# Recognizing a strand and a proline-rich loop on a PRC-barrel protein

A binder that covers an exposed β-strand must replace the water around its backbone while accommodating both oily and charged side chains. This site, on a PRC-barrel domain-containing protein from Actinomycetes, posed that problem next to a proline-rich loop. All structures and binding effects here are computed estimates that await experimental confirmation.

Target sequence: MPRPCRQGPPPGTDIVGYKVEATDGSIGKISKHSEEVGASYVVVDTGVWIFGKHVLLPAGTIKMIDLVEEKVYVDRTKDQIKDAPEFDESEHSGEPSYLEQFARYYNQPHM

Starting 85-residue minibinder: SPPRRRLLLLQVDNPTYLVLDYDRGRLYIINFDTGEVELDIPAEDVSDEFLDELERRFVRRQPGLRNPFRIFRRYFRRYIRRRRQ

Modelled complex:
Amino acid sequence: MPRPCRQGPPPGTDIVGYKVEATDGSIGKISKHSEEVGASYVVVDTGVWIFGKHVLLPAGTIKMIDLVEEKVYVDRTKDQIKDAPEFDESEHSGEPSYLEQFARYYNQPHM
Amino acid sequence: SPPRRRLLLLQVDNPTYLVLDYDRGRLYIINFDTGEVELDIPAEDVSDEFLDELERRFVRRQPGLRNPFRIFRRYFRRYIRRRRQ
């Protein structure tokens, strides 16, 4: 039974600024968290560069949240996150075609 | 700033979490959508065998939880060790 509308951290858990731990190591930190119905995602700043690549990651990939160390653990590898369709803030991030590519890549909505 | 609740949260199902509450020393299983608490026991009462059973239960349904659960167990063991000094 899919639950696409209620994926991600529990209500009231603010994870912006948390470090993102992929299955194979650290990849960046969360710069934004959107909890829109049917479109729950986080923006991950992967930047070794201060203006580096931002990548959207479905909130449902977050499996563990450490409020003490301010880390989230996701069930994807660094390469899986890095190879996702690039989020370009100069373009409209809410464009349906981008969200379709994003969802298809992560297979998040499962229909 | 308000005091932050010191928690470790593992999503074992959506929207159910296995939670270590560092301040209260308790292990919970909570459905955050309904507020239902399925488990609420003192962390010191949790045996390795109990954690094995939980791991088998959740990982069987979601094999991708294997690594996150192992990380959770590592945190849990470290927490118990420090409480016992």
């Amino acid at each position: 039974m899919p639950r696409p509308c209620r994926q991600g951290p529990p209500p009231g858990t603010d994870i912006v600024g948390y470090k993102v731990e992929a299955t194979d190591g650290s990849i960046g930190k969360i710069s934004k968290h959107s909890e829109e119905v049917g479109a729950s995602y986080v923006v991950v700043d992967t930047g070794v560069w201060i203006f580096g690549k931002h990548v959207l990651l479905p909130a449902g990939t977050i499996k563990m949240i450490d409020l003490v160390e301010e880390k989230v653990y996701v069930d994807r590898t660094k390469d899986q996150i890095k190879d996702a369709p690039e989020f370009d803030e100069s373009e409209h991030s809410g464009e349906p075609s981008y969200l379709e590519q994003f969802a298809r890549y992560y297979n998040q909505p499962h229909m | 700033s308000p005091p932050r609740r010191r928690l470790l949260l593992l999503q074992v199902d959506n929207p159910t979490y296995l939670v270590l509450d560092y301040d209260r020393g308790r292990l919970y299983i909570i459905n955050f959508d309904t507020g239902e608490v399925e488990l609420d026991i003192p962390a010191e009462d949790v045996s390795d065998e109990f954690l094995d059973e939980l791991e088998r239960r959740f990982v069987r349904r979601q094999p991708g939880l294997r690594n996150p659960f192992r990380i959770f167990r590592r945190y849990f063991r470290r927490y118990i060790r420090r409480r016992r000094q």

The binder's first strand paired with the backbone of target K63, I65 and L67, and its second helix lay over target M64 and Y73. Each trial made substitutions in the reference, the best design so far, and was compared with it. Residues are the binder's unless marked as the target's.

## The target's proline-rich loop

Trial 1 combined R to K at position 5, D to E at position 33 and Q to H at position 62. D33 had formed a salt bridge with target R6, while R5 and Q62 grazed target L67 and K63, respectively. Predicted binding was greatly reduced, and the variant could not be placed reliably. The longer acid may have fitted the bridge poorly, but no substitution was isolated.

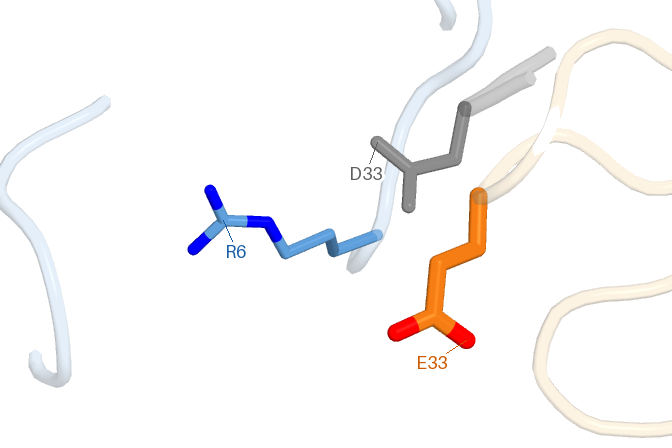
D to E at position 33 beside target R6, with the old side chain gray, the new one orange and the target blue. Dashes in these pictures mark polar contacts in a single prediction; some don't hold up in repeat predictions, and the text doesn't count them.

Trial 2 changed L to Y at position 9, N to Q at position 14 and Y to F at position 17. L9 had rested against target P10, I65 and L67, while N14 and Y17 hydrogen-bonded to the backbone of target R6 and G8, respectively. These changes reduced predicted binding. Y9 kept the leucine's partners, Q14 lay against target C5 and Q7, and F17 touched target P10. The lost loop hydrogen bonds or the extra bulk at position 9 could have been responsible.

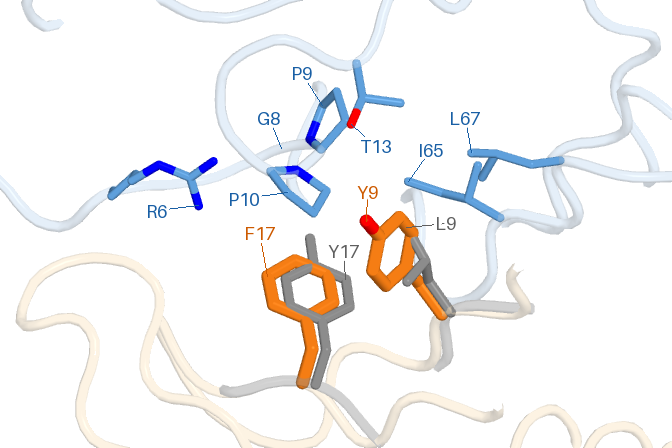
L to Y at position 9 and Y to F at position 17 near target G8, P10, I65 and L67.

## The surface around target M64 and V68

Trial 3 introduced L to R at position 8 and Y to D at position 75. L8 had covered target M64 and D66, and Y75 had hydrogen-bonded to target D66 and Y73. A large reduction in predicted binding followed, with no dependable complex. Plausibly, arginine suited the methionine poorly, and the short aspartate was repelled by target D66.

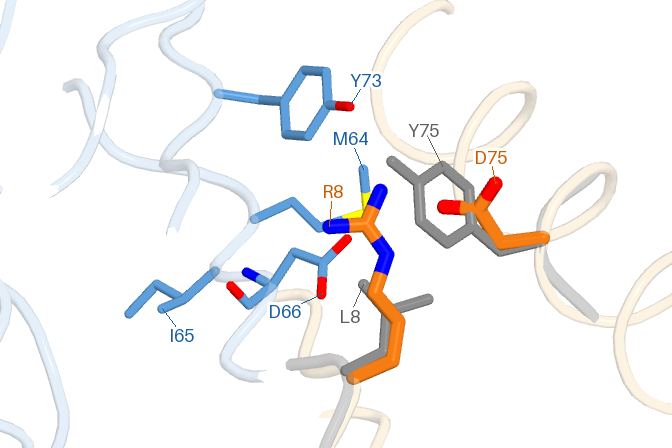
L to R at position 8 and Y to D at position 75, overlaid on the reference pose near target M64, D66 and Y73.

In trial 4, L to I at position 10 accompanied L to E at position 65. L10 had contacted target M64, and L65 had brushed target K63. Predicted binding was sharply reduced, leaving the binder's position uncertain. Branching near the backbone may have spoiled the fit at position 10, or the new charge may have disturbed the helix.

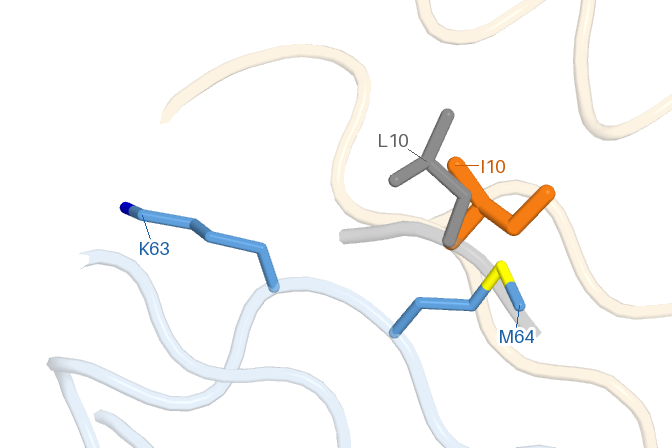
L to I at position 10 beside target K63 and M64.

Trial 5 made R to L at position 6, Q to I at position 62 and F to L at position 72. R6 had leaned on target V68 and F72 on target M64, with Q62 just reaching target K63. Predicted binding was much reduced, and no trustworthy arrangement emerged. Losing the aromatic cover over the methionine was one possible cause.

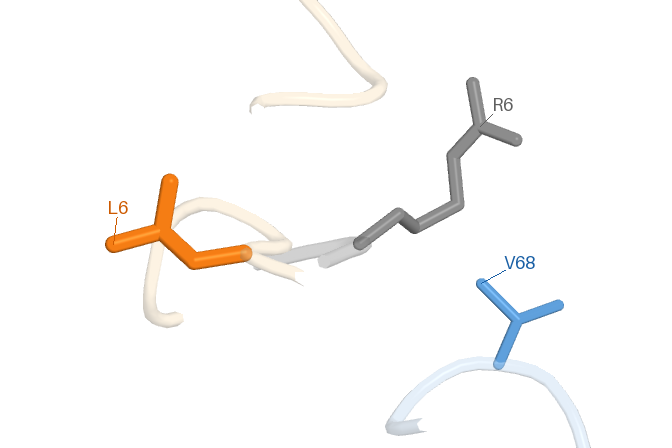
R to L at position 6, overlaid on the reference pose beside target V68.

Trial 6 paired Y to F at position 22, which had touched target V68, with I to L at position 71, which had spanned target M64 and Y73. The pair greatly reduced predicted binding. The model settled on no clear complex, suggesting that the hydroxyl or the isoleucine's exact shape mattered.

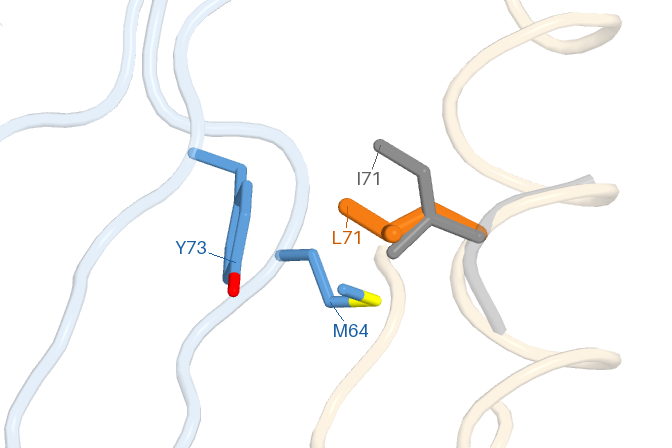
I to L at position 71 beside target M64 and Y73.

## Around target K63

Trial 7 brought together Q to A at position 11, P to G at position 15 and Y to F at position 17. Q11 had contacted target K63 and paired with its backbone, P15 had skimmed target R3, and Y17 had met target G8 and P10. Predicted binding improved, and this became the reference. A11 preserved the pairing and also touched target Q7, G15 grazed target R6, and F17 stayed on target P10. A smaller side chain and a more flexible turn may have let the target loop settle closer. F17 had also appeared in trial 2, so its own contribution was unclear.

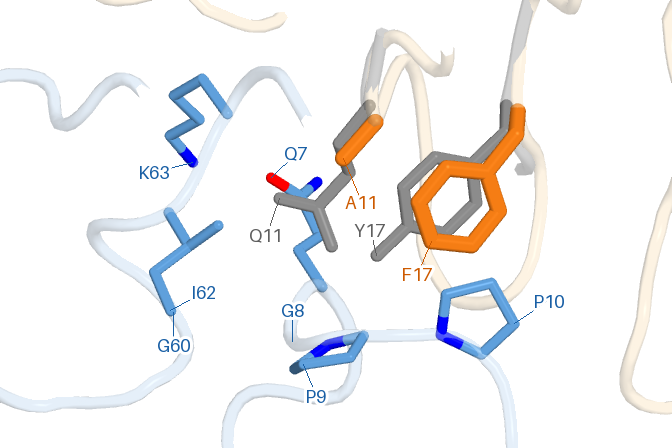
Q to A at position 11 and Y to F at position 17 near target Q7, P10 and K63.

Trial 8 tested P to N at position 3, which had no lasting target contact, and P to L at position 68, which had touched target K63. The result was improved predicted binding, and both were carried forward. N3 remained free of steady contacts, while L68 reached target Y73 as well as K63. This broader nonpolar cover was a likely, though unisolated, explanation.

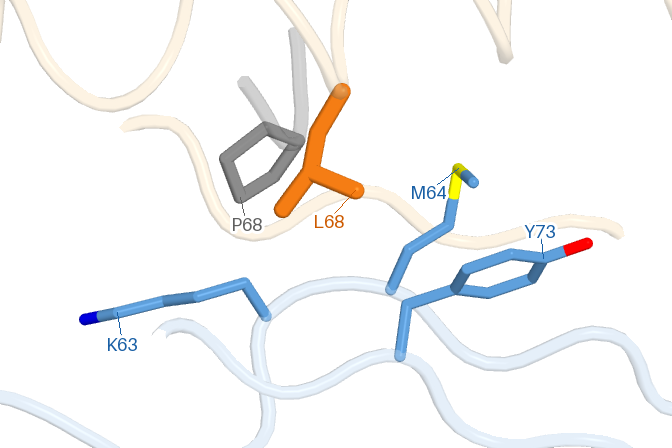
P to L at position 68 near target K63, M64 and Y73.

## Between target P10 and L67

Trial 9 made F to V at position 17 and Y to K at position 22. F17 had lain against target Q7 and P10, and Y22 against target V68. Predicted binding was heavily reduced, without a credible bound arrangement. Both aromatic rings were gone, and probably neither replacement supplied a comparable surface.

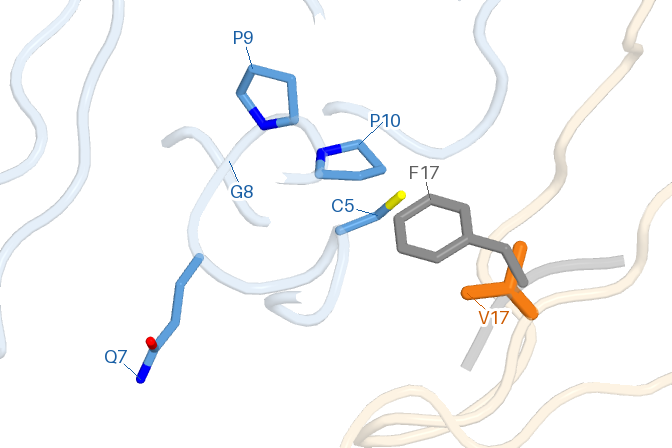
F to V at position 17 near target Q7 and P10.

Trial 10 joined R to M at position 5, at the fringe of target L67, with L to Y at position 9, which had contacted target P10 and I65. Predicted binding was reduced. M5 stayed peripheral and Y9 added target L67, but F72 lost target M64 as L68 gained it. Together with trial 2, this suggested that tyrosine was too bulky here.

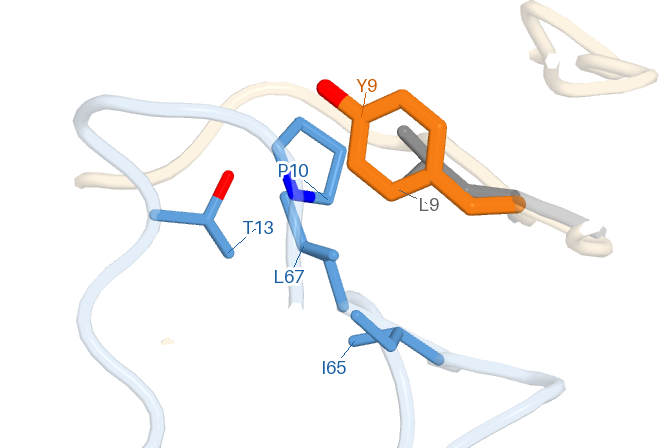
L to Y at position 9 among target P10, I65 and L67.

Trial 11 comprised L to V at position 7, L to V at position 10 and G to N at position 15. The leucines had touched target L67 and M64, respectively, and the G15 backbone had hydrogen-bonded to target Q7. The reduction in predicted binding was large. The valines kept their partners, but the G15 bond disappeared. L68 moved from target Y73 to M64, which F72 left. Shorter side chains and a less flexible turn may have unsettled the packing.

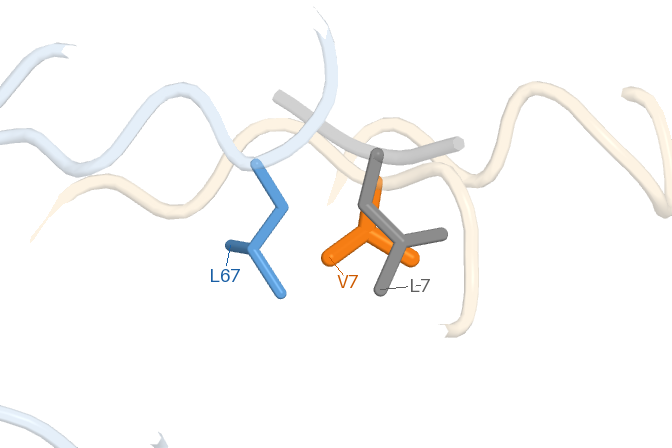
L to V at position 7 beside target L67.

Trial 12 made D to N at position 13, N to W at position 14 and F to L at position 17. The D13 backbone had hydrogen-bonded to target Q7, N14 had brushed target R6 and Q7, and F17 had covered target Q7 and P10. Predicted binding was strongly reduced. W14 spread across target Q7 through P10, I62 and I65, and hydrogen-bonded to the I62 backbone, while N13 and L17 lost steady contact. The tryptophan apparently displaced existing interactions.

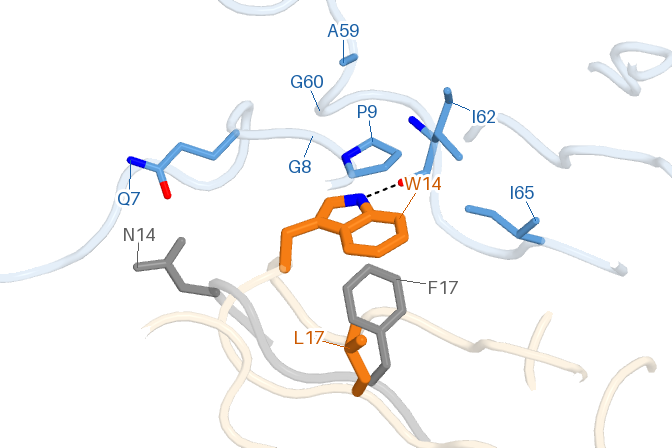
N to W at position 14 and F to L at position 17 near target Q7, P9, I62 and I65, with the old binder overlaid on the new pose.

Trial 13 coupled D to S at position 13, whose backbone had bonded to target Q7, with F to I at position 32, which had rested on target P10. This reduced predicted binding. Both interactions survived, so the contacts did not explain the result.

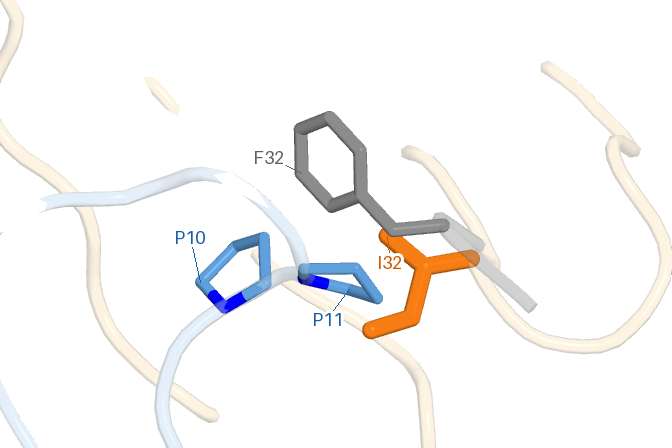
F to I at position 32 beside target P10 and P11.

## The binder's N-terminal segment

Trial 14 changed R to K at position 4, L to Y at position 7 and F to A at position 72. R4 had hydrogen-bonded to target Y18 and formed a salt bridge with target E70, L7 had contacted target L67, and F72 had covered target M64. Predicted binding was severely reduced, and no reliable placement was found. Crowding at position 7, a gap at position 72 or altered polar geometry could each have contributed.

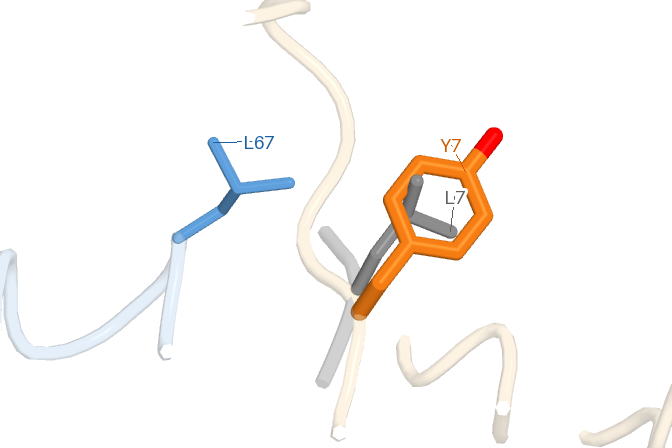
L to Y at position 7, overlaid on the reference pose beside target L67.

Trial 15 introduced P to L at position 2, previously without a steady partner, and Q to Y at position 62, which had grazed target K63. Predicted binding improved, making this the reference. L2 met target P10, Y62 met target C5, and N3 now hydrogen-bonded to target Y18 and the backbone of target D14. These anchors seemingly outweighed the loss of the R4 salt bridge and of L9's side-chain packing against target P10 and I65.

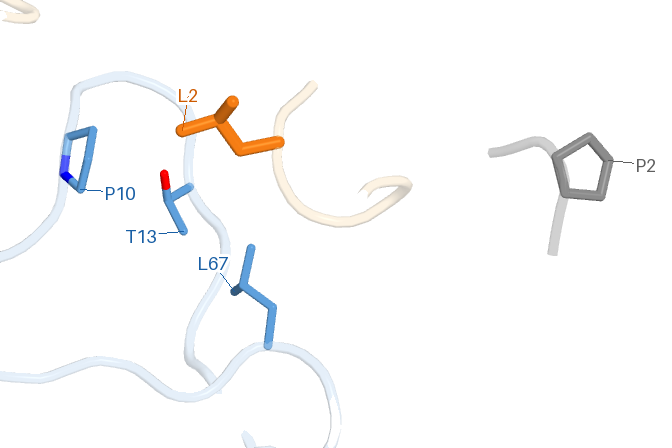
P to L at position 2 near target P10, T13 and L67, with the old binder overlaid on the new pose.

Trial 16 tried L to I at position 9, then touching target L67, and F to H at position 17, which lay on target P10. Predicted binding was essentially unchanged, and the reference stayed. I9 kept the backbone pairing and shifted to target P10, which H17 only skimmed. One contact may have compensated for the other.

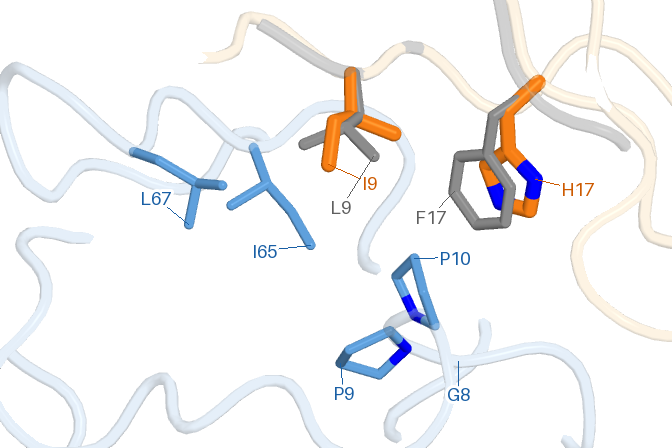
L to I at position 9 and F to H at position 17 near target P10, I65 and L67.

Trial 17 made R to K at position 6 and L to K at position 7, where the old side chains had touched target V68 and L67, respectively. Reduced predicted binding resulted. K6 kept its partner, but K7 retained only backbone pairing, and N3 released target D14 and Y18. Lysine was probably a poor match for the nonpolar target L67.

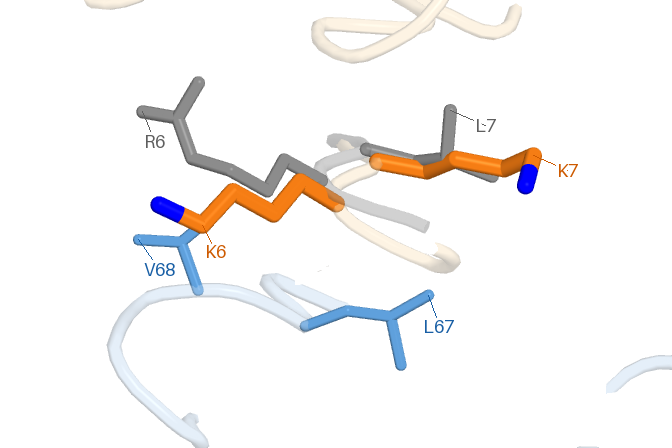
R to K at position 6 and L to K at position 7 beside target L67 and V68.

Trial 18 combined N to S at position 3, D to V at position 13 and Y to I at position 62. N3 had held target D14 and Y18, D13 had brushed target C5, and Y62 had lain against it. Predicted binding was reduced. S3 kept only the bond to the target D14 backbone, and V13 and I62 made no lasting contact. L9 regained target P10 and I65, apparently too little to offset those losses.

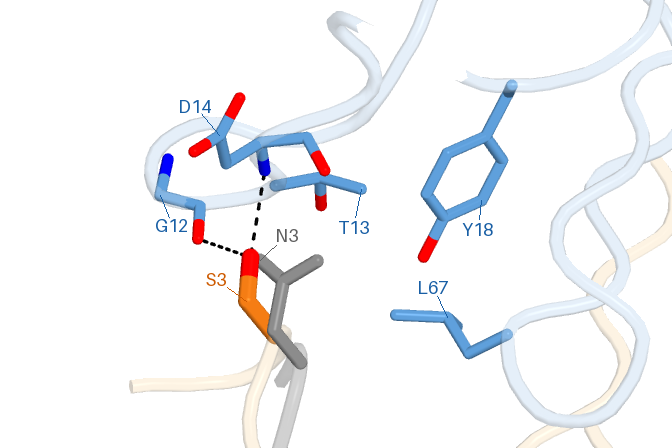
N to S at position 3 near target D14 and Y18.

## What the site asks of a binder

The best design came from trial 15 and carried the substitutions of trials 7, 8 and 15. Its predicted binding was greatly improved over the start, and its interface was modelled with confidence.

Final sequence: SLNRRRLLLLAVDNGTFLVLDYDRGRLYIINFDTGEVELDIPAEDVSDEFLDELERRFVRRYPGLRNLFRIFRRYFRRYIRRRRQ

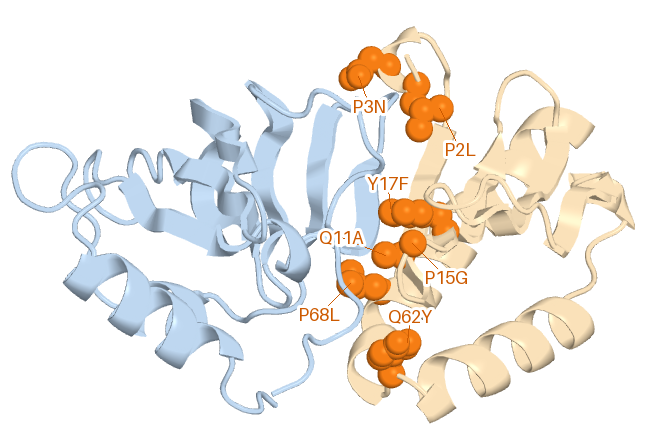
The final complex, with the target pale blue, the binder pale orange and side chains that differ from the start as orange spheres.

The predictions favored a strand pairing with target K63, I65 and L67 through positions 11, 9 and 7. Its preferred side chains were leucine at 7, 8 and 10, leucine or isoleucine at 9, and alanine at 11, with glycine in the following turn at 15. L68, I71 and F72 gave nonpolar cover around target M64 and Y73, bordered by hydrogen bonds from Y75, while R6 and Y22 covered target V68.

Along the target's loop, the predictions favored L2 and rings at 17 and 32 against target P10, Y62 against target C5, an amide at 3 for target D14 and Y18, and D33 opposite target R6. They disfavored designs with new charges on the nonpolar contacts, tyrosine at 7 or 9, tryptophan at 14, replacements for D13, or aliphatic residues in place of the interface rings. Because every trial combined substitutions, each single-position preference remained an inference.